Editing a minibinder against Vigna AGD12

The target is the ADP-ribosylation factor GTPase-activating protein AGD12, isoform X2, from Vigna.

Target sequence, possibly a single domain of the protein: MDNFRSISGSREEGKEGFIGNLKVKVIKGTDLAIRDMMTSDPYVIFTLGQQTVQTTVIKSNLNPVWNEELMLSVTRPFGLLNLKVFDYDLFSSDDIMGEADIDLHPLITSAMAYGDPSMFDDMQIGIWMKSQDNALIDDSEVKIVGGKVKQEILIKLQNVESGELELALEWMPLES

Starting binder sequence: QREEEEEELKKEWEELPEKLQKLLKEYQKSSKEERKKLEEELDKIVEQIREVLKKLKKERERRQ

Folding the sequences together gives this model.
């Protein structure tokens, strides 16, 4: 593990162990749970370690289209990217509309093996496989596309009666 | 010879990514007991890929 330490520990302007940035594009939700009368005002919160980012609220829509890009810094050791969907309510606490964990190992391990993706043609470099233990609807491939490492994710929200979420990740390694 | 070394590097480049994907699939199916060993194997493959890429990049730059 000595090589990983020397690679991961050099950035003084970031936190110790910083290895890159994760861009999360929150594309859309489908058939989200009802939390207020016949609809909901959904937004999505992502948590990675102590970082929290979120989308805007889309009012009165169970099939919201966000197409919003969020940025997170990734440090070693990296855990799961957690997401929670909430129903915004002006006068009371927001109700949860489901959750999911995203395993970042397929994306980040594959990306680190390849280093600079701009040196490669489009190709698949990894996969996060659907299983009984995760929220995936289908297998999620990690690809180099246009010189960038990307991964499309379609998930079924957990601990909730309904809802799916479509995301796209892009890995952004440390600058040289 | 250099040409033989470069051909060996290209062969490794063709094989190592496939090995990486296979190990990633095994990791995702693994039990907690198996994960430490598989993480070590993943680290080795990542390092091998990075070394092959460094050597191939150096050879390309030398030819320019």
């Amino acid at each position: 593990m000595d090589n990983f330490r020397s690679i991961s520990g050099s950035r003084e302007e970031g936190k110790e162990g910083f290895i890159g940035n994760l861009k999360v594009k929150v594309i859309k939700g489908t058939d989200l749970a009802i939390r207020d009368m016949m609809t909901s005002d959904p937004y999505v919160i992502f948590t990675l370690g102590q970082q929290t980012v979120q989308t805007t609220v889309i009012k009165s829509n169970l099939n919201p289209v966000w197409n919003e890009e969020l940025m997170l810094s990734v440090t070693r050791p990296f855990g799961l990217l957690n997401l929670k969907v909430f129903d915004y309510d002006l006068f009371s606490s927001d109700d949860i509309m489901g959750e999911a964990d995203i395993d970042l190992h397929p994306l980040i391990t594959s990306a680190m093996a390849y280093g600079d993706p701009s040196m490669f043609d489009d190709m698949q470099i990894g996969i996060w496989m659907k299983s009984q233990d995760n929220a995936l609807i289908d297998d999620s491939e990690v690809k180099i596309v246009g010189g960038k490492v990307k991964q499309e994710i379609l998930i079924k929200l957990q601990n909730v009666e309904s809802g799916e979420l479509e995301l796209a990740l892009e890995w952004m390694p440390l600058e040289s | 010879q250099r040409e033989e070394e470069e051909e060996e590097l290209k062969k490794e480049w063709e094989e190592l990514p496939e090995k990486l994907q296979k190990l990633l699939k095994e990791y995702q199916k693994s039990s907690k007991e198996e994960r430490k060993k598989l993480e070590e194997e993943l680290d080795k493959i990542v390092e091998q890929i990075r070394e092959v890429l460094k050597k191939l990049k150096k050879e390309r730059e030398r030819r320019q």

All structures and binding effects described here are computed predictions, not measurements.

The first mutant changes Leu53 to Arg in the binder's second helix, where the leucine rests against the target's Tyr114 and Phe120. It scores above the starting design and is carried forward. Arg53 hydrogen-bonds to the backbone of target Met112, near the end of a helix, where exposed carbonyls probably suit a long, positively charged donor. The binder's Trp13 loses the two aromatics, but its Gln21, Leu24 and Tyr27 pick up target Ser110, His105 and Asp103, respectively.

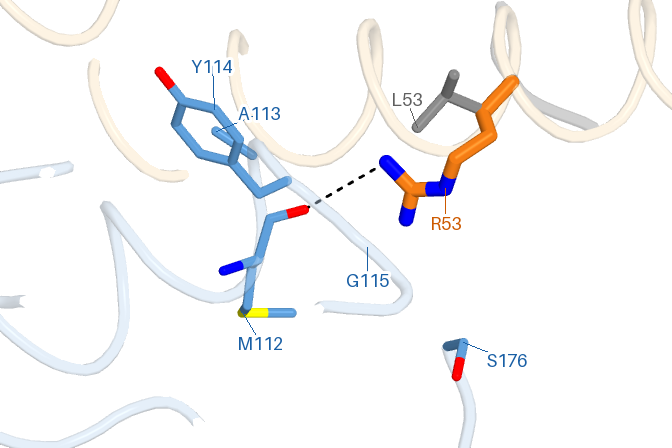
Leu53 to Arg near target Met112 and Tyr114, with the old binder laid onto the new pose, the old side chain gray, the new one orange and target residues blue. Each close-up shows one of several predicted models, with close polar atoms joined by dashes; a bond that most other predictions lack is treated as absent in the text.

Next come Leu20 to Ile, Gln21 to Glu and Tyr27 to Pro, all in the first helix. Leu20 touches the target's Thr109 and Ala113, Gln21 hydrogen-bonds to its Ser110 and Ile125 backbone, and Tyr27 packs and hydrogen-bonds against its Asp103 and His105. The mutant scores far below the best design so far and cannot be placed reliably on the target. The proline is a natural suspect, since it removes the ring and disrupts helical hydrogen bonding, but the effects cannot be separated.

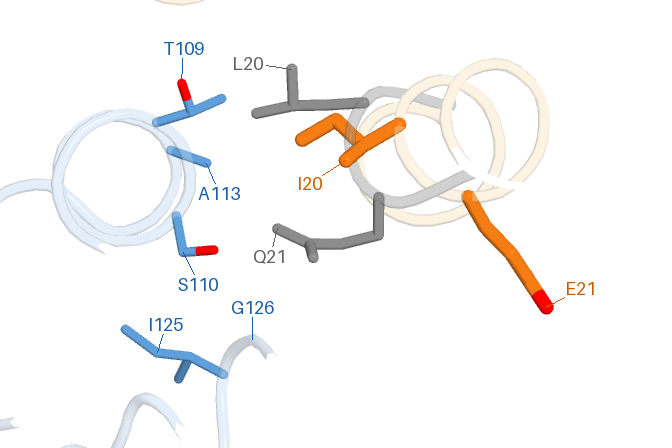
Gln21 to Glu and Leu20 to Ile, laid onto the earlier design's pose near target Thr109, Ser110, Ala113 and Ile125.

Gln28 to Met alters a first-helix residue that hydrogen-bonds to the backbone of target Ile127 and Met129 and lies against Trp128 and Met129. The edit is predicted to be very harmful, and no dependable binding pose emerges. Methionine is similar in size but has no amide, so those backbone hydrogen bonds are probably what is missed.

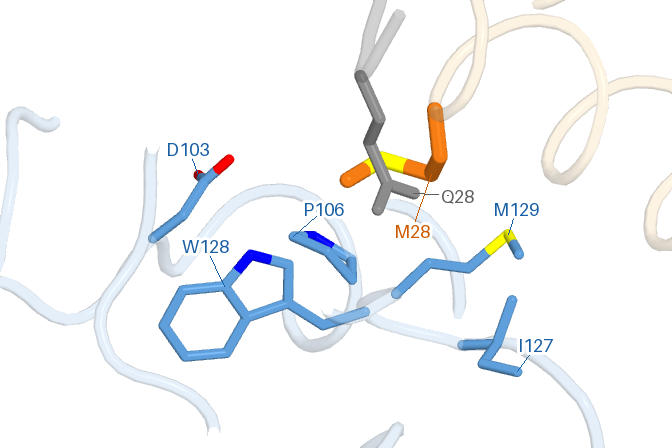
Gln28 to Met beside target Ile127, Trp128 and Met129.

Another mutant replaces the same backbone-bonding residue, Gln28 to Arg, and adds Glu47 to Gln at a second-helix position with no consistent target contact. Together they are predicted to diminish binding sharply, leaving the pose uncertain. Position 28 is the likelier cause: arginine is longer and only donates hydrogen bonds, whereas glutamine can both donate and accept.

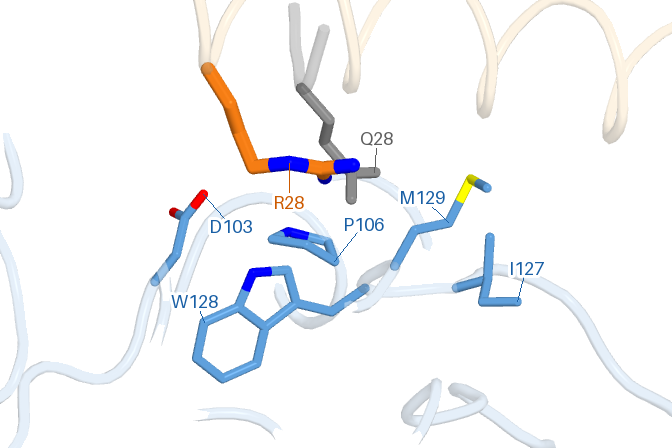
Gln28 to Arg beside target Ile127, Trp128 and Met129.

Gln21 to His, Glu47 to Pro and Arg53 to Asn are tried together. Gln21 bonds to the target's Ser110 and Ile125, Arg53 bonds to its Met112 backbone, and Glu47 has no regular partner. This mutant scores far below the best design so far, with no trustworthy placement. Asparagine may be too short to do the arginine's job, and a mid-helix proline could distort the binder even without touching the target.

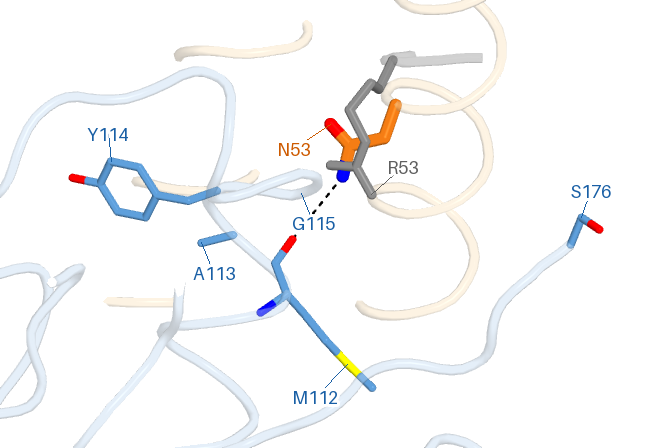
Arg53 to Asn near target Met112, Ala113 and Tyr114.

Leu24 to Pro is then combined with Gln28 to Met and Glu47 to Asp. Leu24 sits on the target's His105 and Pro106, Gln28 holds its Ile127 and Met129 backbone, and Glu47 makes no lasting contact. The set is predicted to be very harmful, and the pose is unresolved. Met28 was enough for that alone, so little can be learned about the other edits.

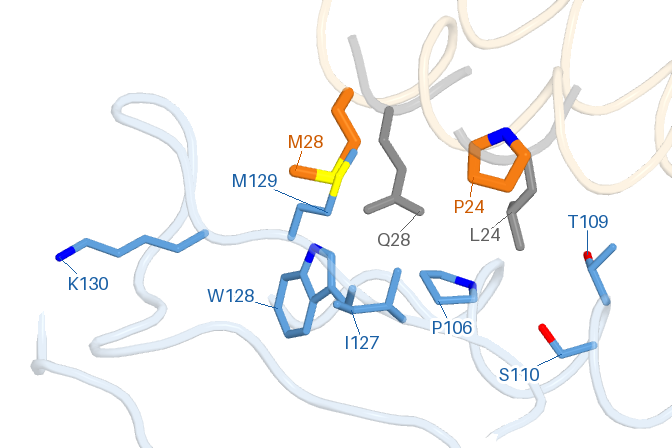
Gln28 to Met and Leu24 to Pro, laid onto the earlier design's pose near target Pro106, Thr109, Ile127 and Met129.

Leu24 to Ile changes only the shape of the side chain that meets target His105 and Pro106. Predicted binding is greatly diminished, and the binder finds no convincing position. With size and hydrophobicity conserved, the likely trouble is branching next to the backbone, which fits this site differently and is less favorable in a helix.

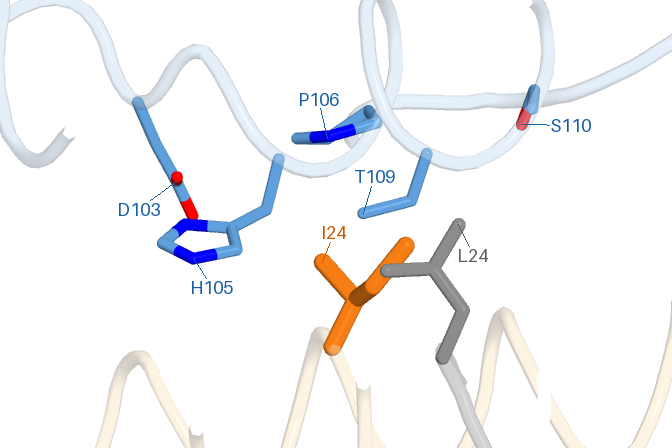
Leu24 to Ile beside target His105, Pro106 and Thr109.

The next mutant has an edit in each helix, Pro17 to Leu and Glu39 to Ile. The proline has no steady partner, while the glutamate lies against the target's His105. It scores far above the best design so far, and both edits are kept. Leu17 reaches target Tyr114, and Ile39 maintains the His105 contact. The binder's Trp13 returns to target Tyr114 and Phe120 and bonds to the Ala113 backbone, although Gln21 gives up its hydrogen bonds and Lys29 leaves target Met129. Removing the proline may regularize the first helix, and a nonpolar side chain may sit better on the histidine ring; either or both could account for the gain.

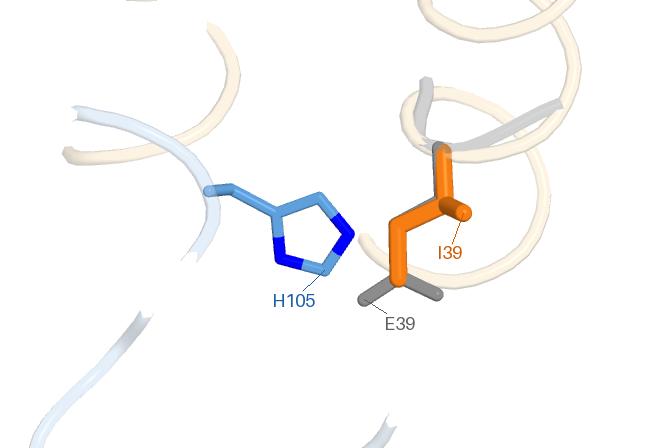
Glu39 to Ile beside target His105.

Leu20 to Ile, Leu24 to Val and Tyr27 to Val follow. The old residues touch the target's Thr109, its His105 and Pro106, and its Asp103 and His105, respectively. The combination is predicted to be harmful. Ile20 shifts to target Ala113, Val24 trades His105 for Thr109, and Val27 makes no consistent contact. A pose survives here despite the early branching at position 24, but both valines are off the target's His105 and the tyrosine's hydrogen bonds are gone, which plausibly explains the drop.

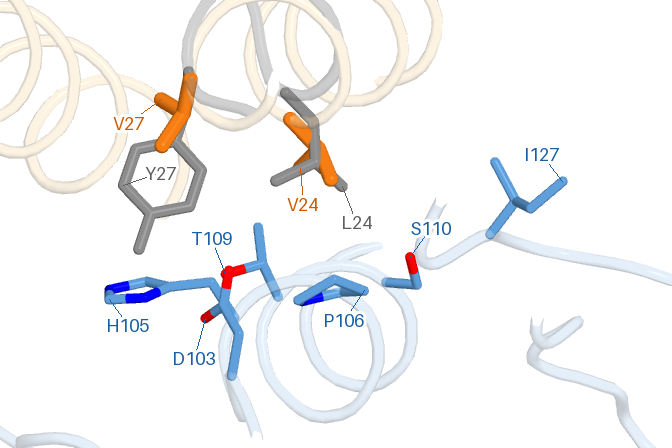
Leu24 to Val and Tyr27 to Val near target Asp103, His105, Pro106 and Thr109.

Another mutant carries Leu17 to Phe, Asp43 to Glu and Arg53 to Glu. Leu17 touches target Tyr114, Asp43 grazes target Arg76, and Arg53 now bonds to the target's backbone at Met112 and Ser176. These edits are predicted to diminish binding strongly. Phe17 contacts target Ala113 and Tyr114, and Glu43 forms a salt bridge with Arg76, but Glu53 only brushes the surface. A carboxylate cannot donate to backbone carbonyls, making position 53 a likely contributor. The bulky Phe17 may also crowd the binder's Trp13, which loses target Ala113 and Tyr114.

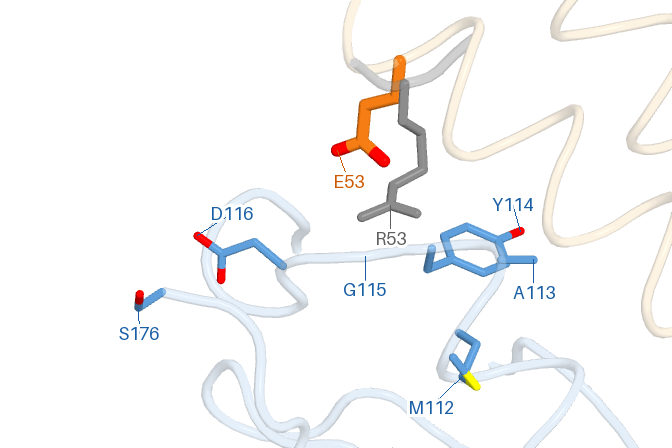
Arg53 to Glu near target Met112, Ala113, Tyr114 and Ser176.

Gln28 to Glu comes with Leu42 to Ile and Arg60 to Glu. Gln28 bonds to the target's Ile127 and Met129 backbone, Leu42 skims its His105 and Thr109, and Arg60 has no stable contact. The mutant scores far below the best design so far. Ile42 settles on target Thr109 and Glu60 stays unengaged, while Arg53 loses its bond to target Met112. Glu28 retains the bond to target Met129 but not Ile127, and brings a negative charge close to Asp103. That repulsion and the missing amide donor are probable causes.

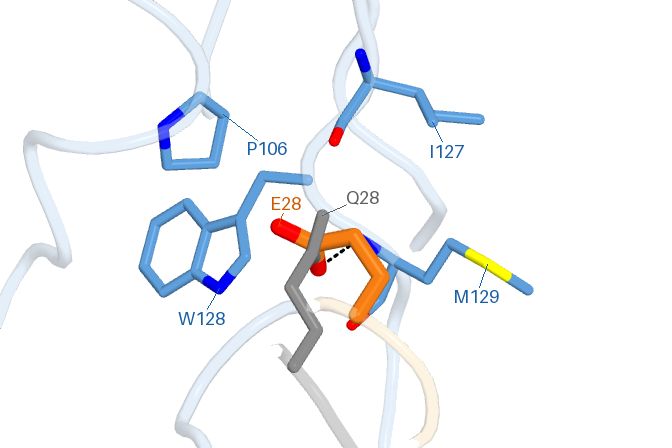
Gln28 to Glu beside target Pro106, Ile127, Trp128 and Met129.

Glu14 to Lys reverses a first-helix charge that has no regular contact with the target. The edit is predicted to be harmless, with no clear gain, and is not kept. The lysine finds no partner either, as expected for a position outside the interface.

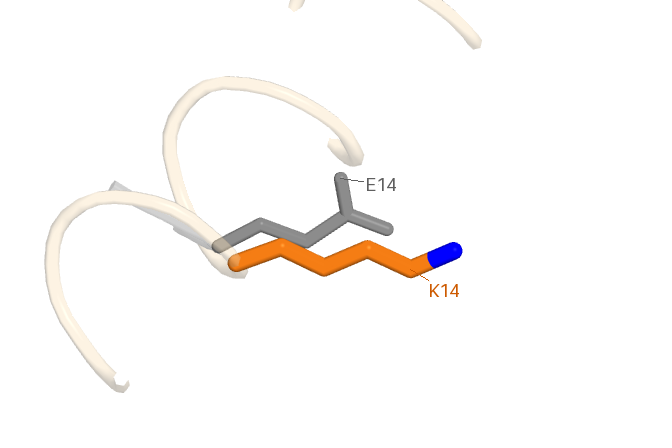
Glu14 to Lys, with no target residue near enough to draw.

Gln1 to Asn, Leu17 to Val and Ile49 to Thr make up the next mutant. Gln1 is at the binder's free end, Leu17 touches target Tyr114, and Ile49 in the second helix touches target Ala113. The trio is predicted to boost binding and is carried forward. Asn1 remains unengaged, and Val17 and Thr49 keep the same partners. Meanwhile Gln21 recovers its bonds to target Ser110 and Ile125, and Leu42 packs against target Thr109. Smaller side chains may let the binder seat more closely, though no single edit can be credited.

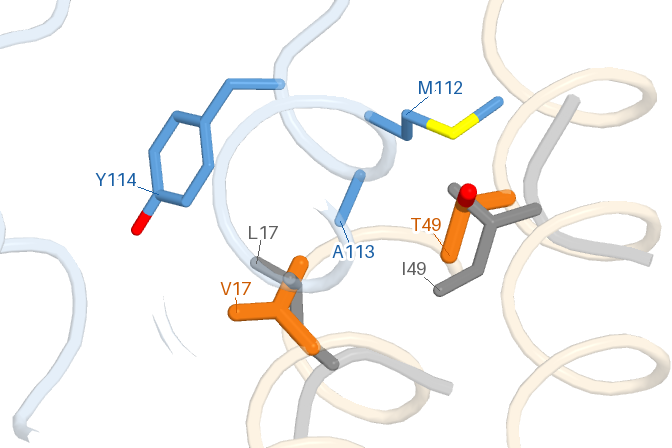
Leu17 to Val and Ile49 to Thr near target Met112, Ala113 and Tyr114.

Val17 to Thr puts a hydroxyl on the side chain that contacts target Tyr114. It scores about level with the best design so far, so valine stays. Thr17 leaves the tyrosine and just grazes target Ala113. That contact therefore seems dispensable, and any earlier benefit at this position may have come from removing the proline.

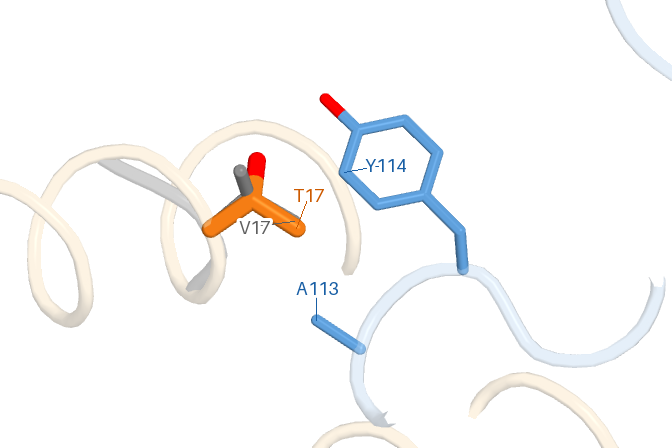
Val17 to Thr beside target Ala113 and Tyr114.

Leu24 to Glu, Asp43 to Pro and Arg60 to Lys are made together. Leu24 now covers the target's His105, Pro106 and Thr109, Asp43 forms a salt bridge with its Arg76, and Arg60 lightly touches its Met119. The mutant is predicted to be very harmful. Glu24 hydrogen-bonds to target His105 but loses the packing, Pro43 abandons the salt bridge, and Lys60 changes little. Gln21 and Tyr27 also let go of target Ser110 and Asp103. A charge in the leucine's site and a proline in the second helix could both be costly.

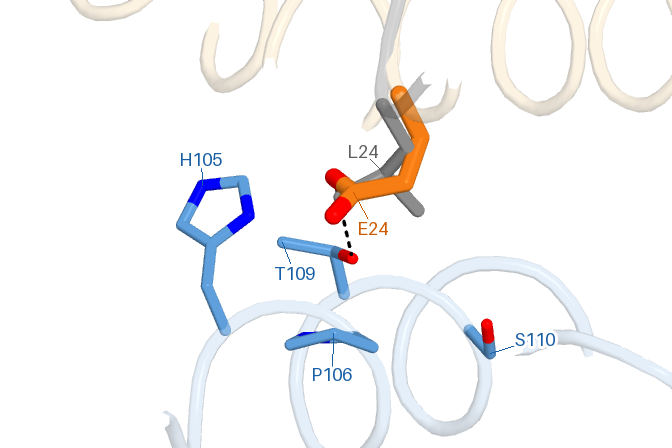
Leu24 to Glu beside target His105, Pro106, Thr109 and Ser110.

The next edits are Leu20 to Ile, Gln21 to Asp and Ile39 to Leu, at residues that contact the target's Thr109, its Ser110 and Ile125, and its His105, respectively. They are predicted to be harmless overall, and none is adopted. Leu39 stays on target His105, Ile20 makes only glancing contact, and Asp21 disengages. Unless the effects cancel, Gln21's hydrogen bonds are optional, which adds to the suspicion of Pro27 in the second mutant.

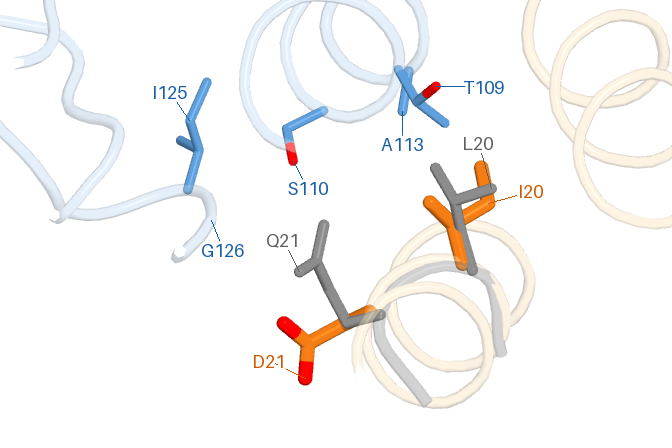
Leu20 to Ile and Gln21 to Asp near target Thr109, Ser110, Ala113 and Ile125.

Lys29 to Val and Val46 to Ala alter a residue that brushes target Met129 and one that rests on target Met112. The pair scores below the best design so far. Both replacements keep those partners, so their direct contacts do not explain the decline. Elsewhere, Gln21 loses its hydrogen bonds, Lys25 leaves target Met129 and Arg53 gains target Phe120, suggesting a shift in how the binder sits.

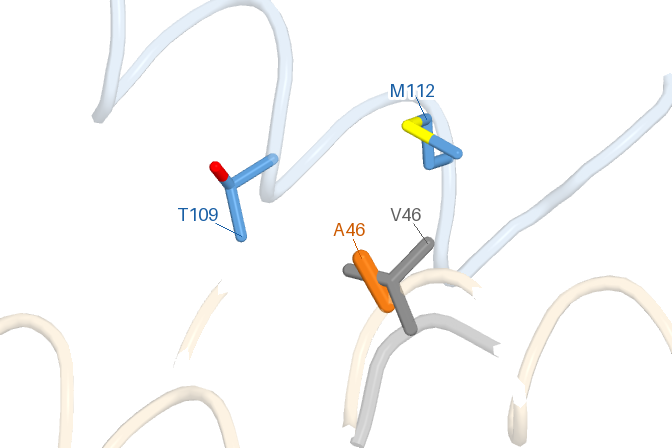
Val46 to Ala beside target Thr109 and Met112.

The best design overall carries Gln1 to Asn, Pro17 to Val, Glu39 to Ile, Ile49 to Thr and Leu53 to Arg. It scores far above the starting design, and its interface is predicted with confidence.

Final binder sequence: NREEEEEELKKEWEELVEKLQKLLKEYQKSSKEERKKLIEELDKIVEQTREVRKKLKKERERRQ

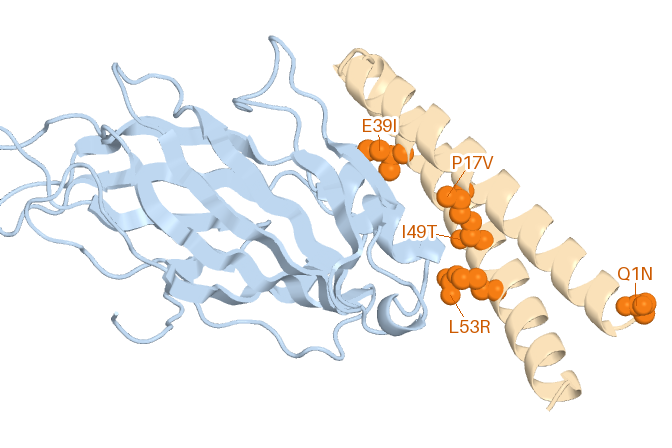
The final complex, with the target pale blue, the binder pale orange and side chains that differ from the start as orange spheres.

For this target, the predictions favor a binder that packs along the helix from His105 to Tyr114 and hydrogen-bonds to nearby exposed backbone. Single edits give the firmest preferences: Gln28 for the backbone of target Ile127 and Met129, Leu24 for target His105, Pro106 and Thr109, and Arg53 for the backbone around target Met112. Combined edits suggest keeping Tyr27 against target Asp103 and His105, an aliphatic residue at position 39, Val46 on target Met112, and modest side chains at 17 and 49. Trp13 on target Tyr114 and Phe120, and salt bridges from Asp43 and Arg50 to target Arg76 and Glu175, round out the modelled interface, though none is tested alone. Binder positions 14, 20 and 21 appear more forgiving. The predictions argue against replacing Gln28 or Leu24, even conservatively, and, less directly, against acidic residues at 24, 28 or 53 and prolines within either helix.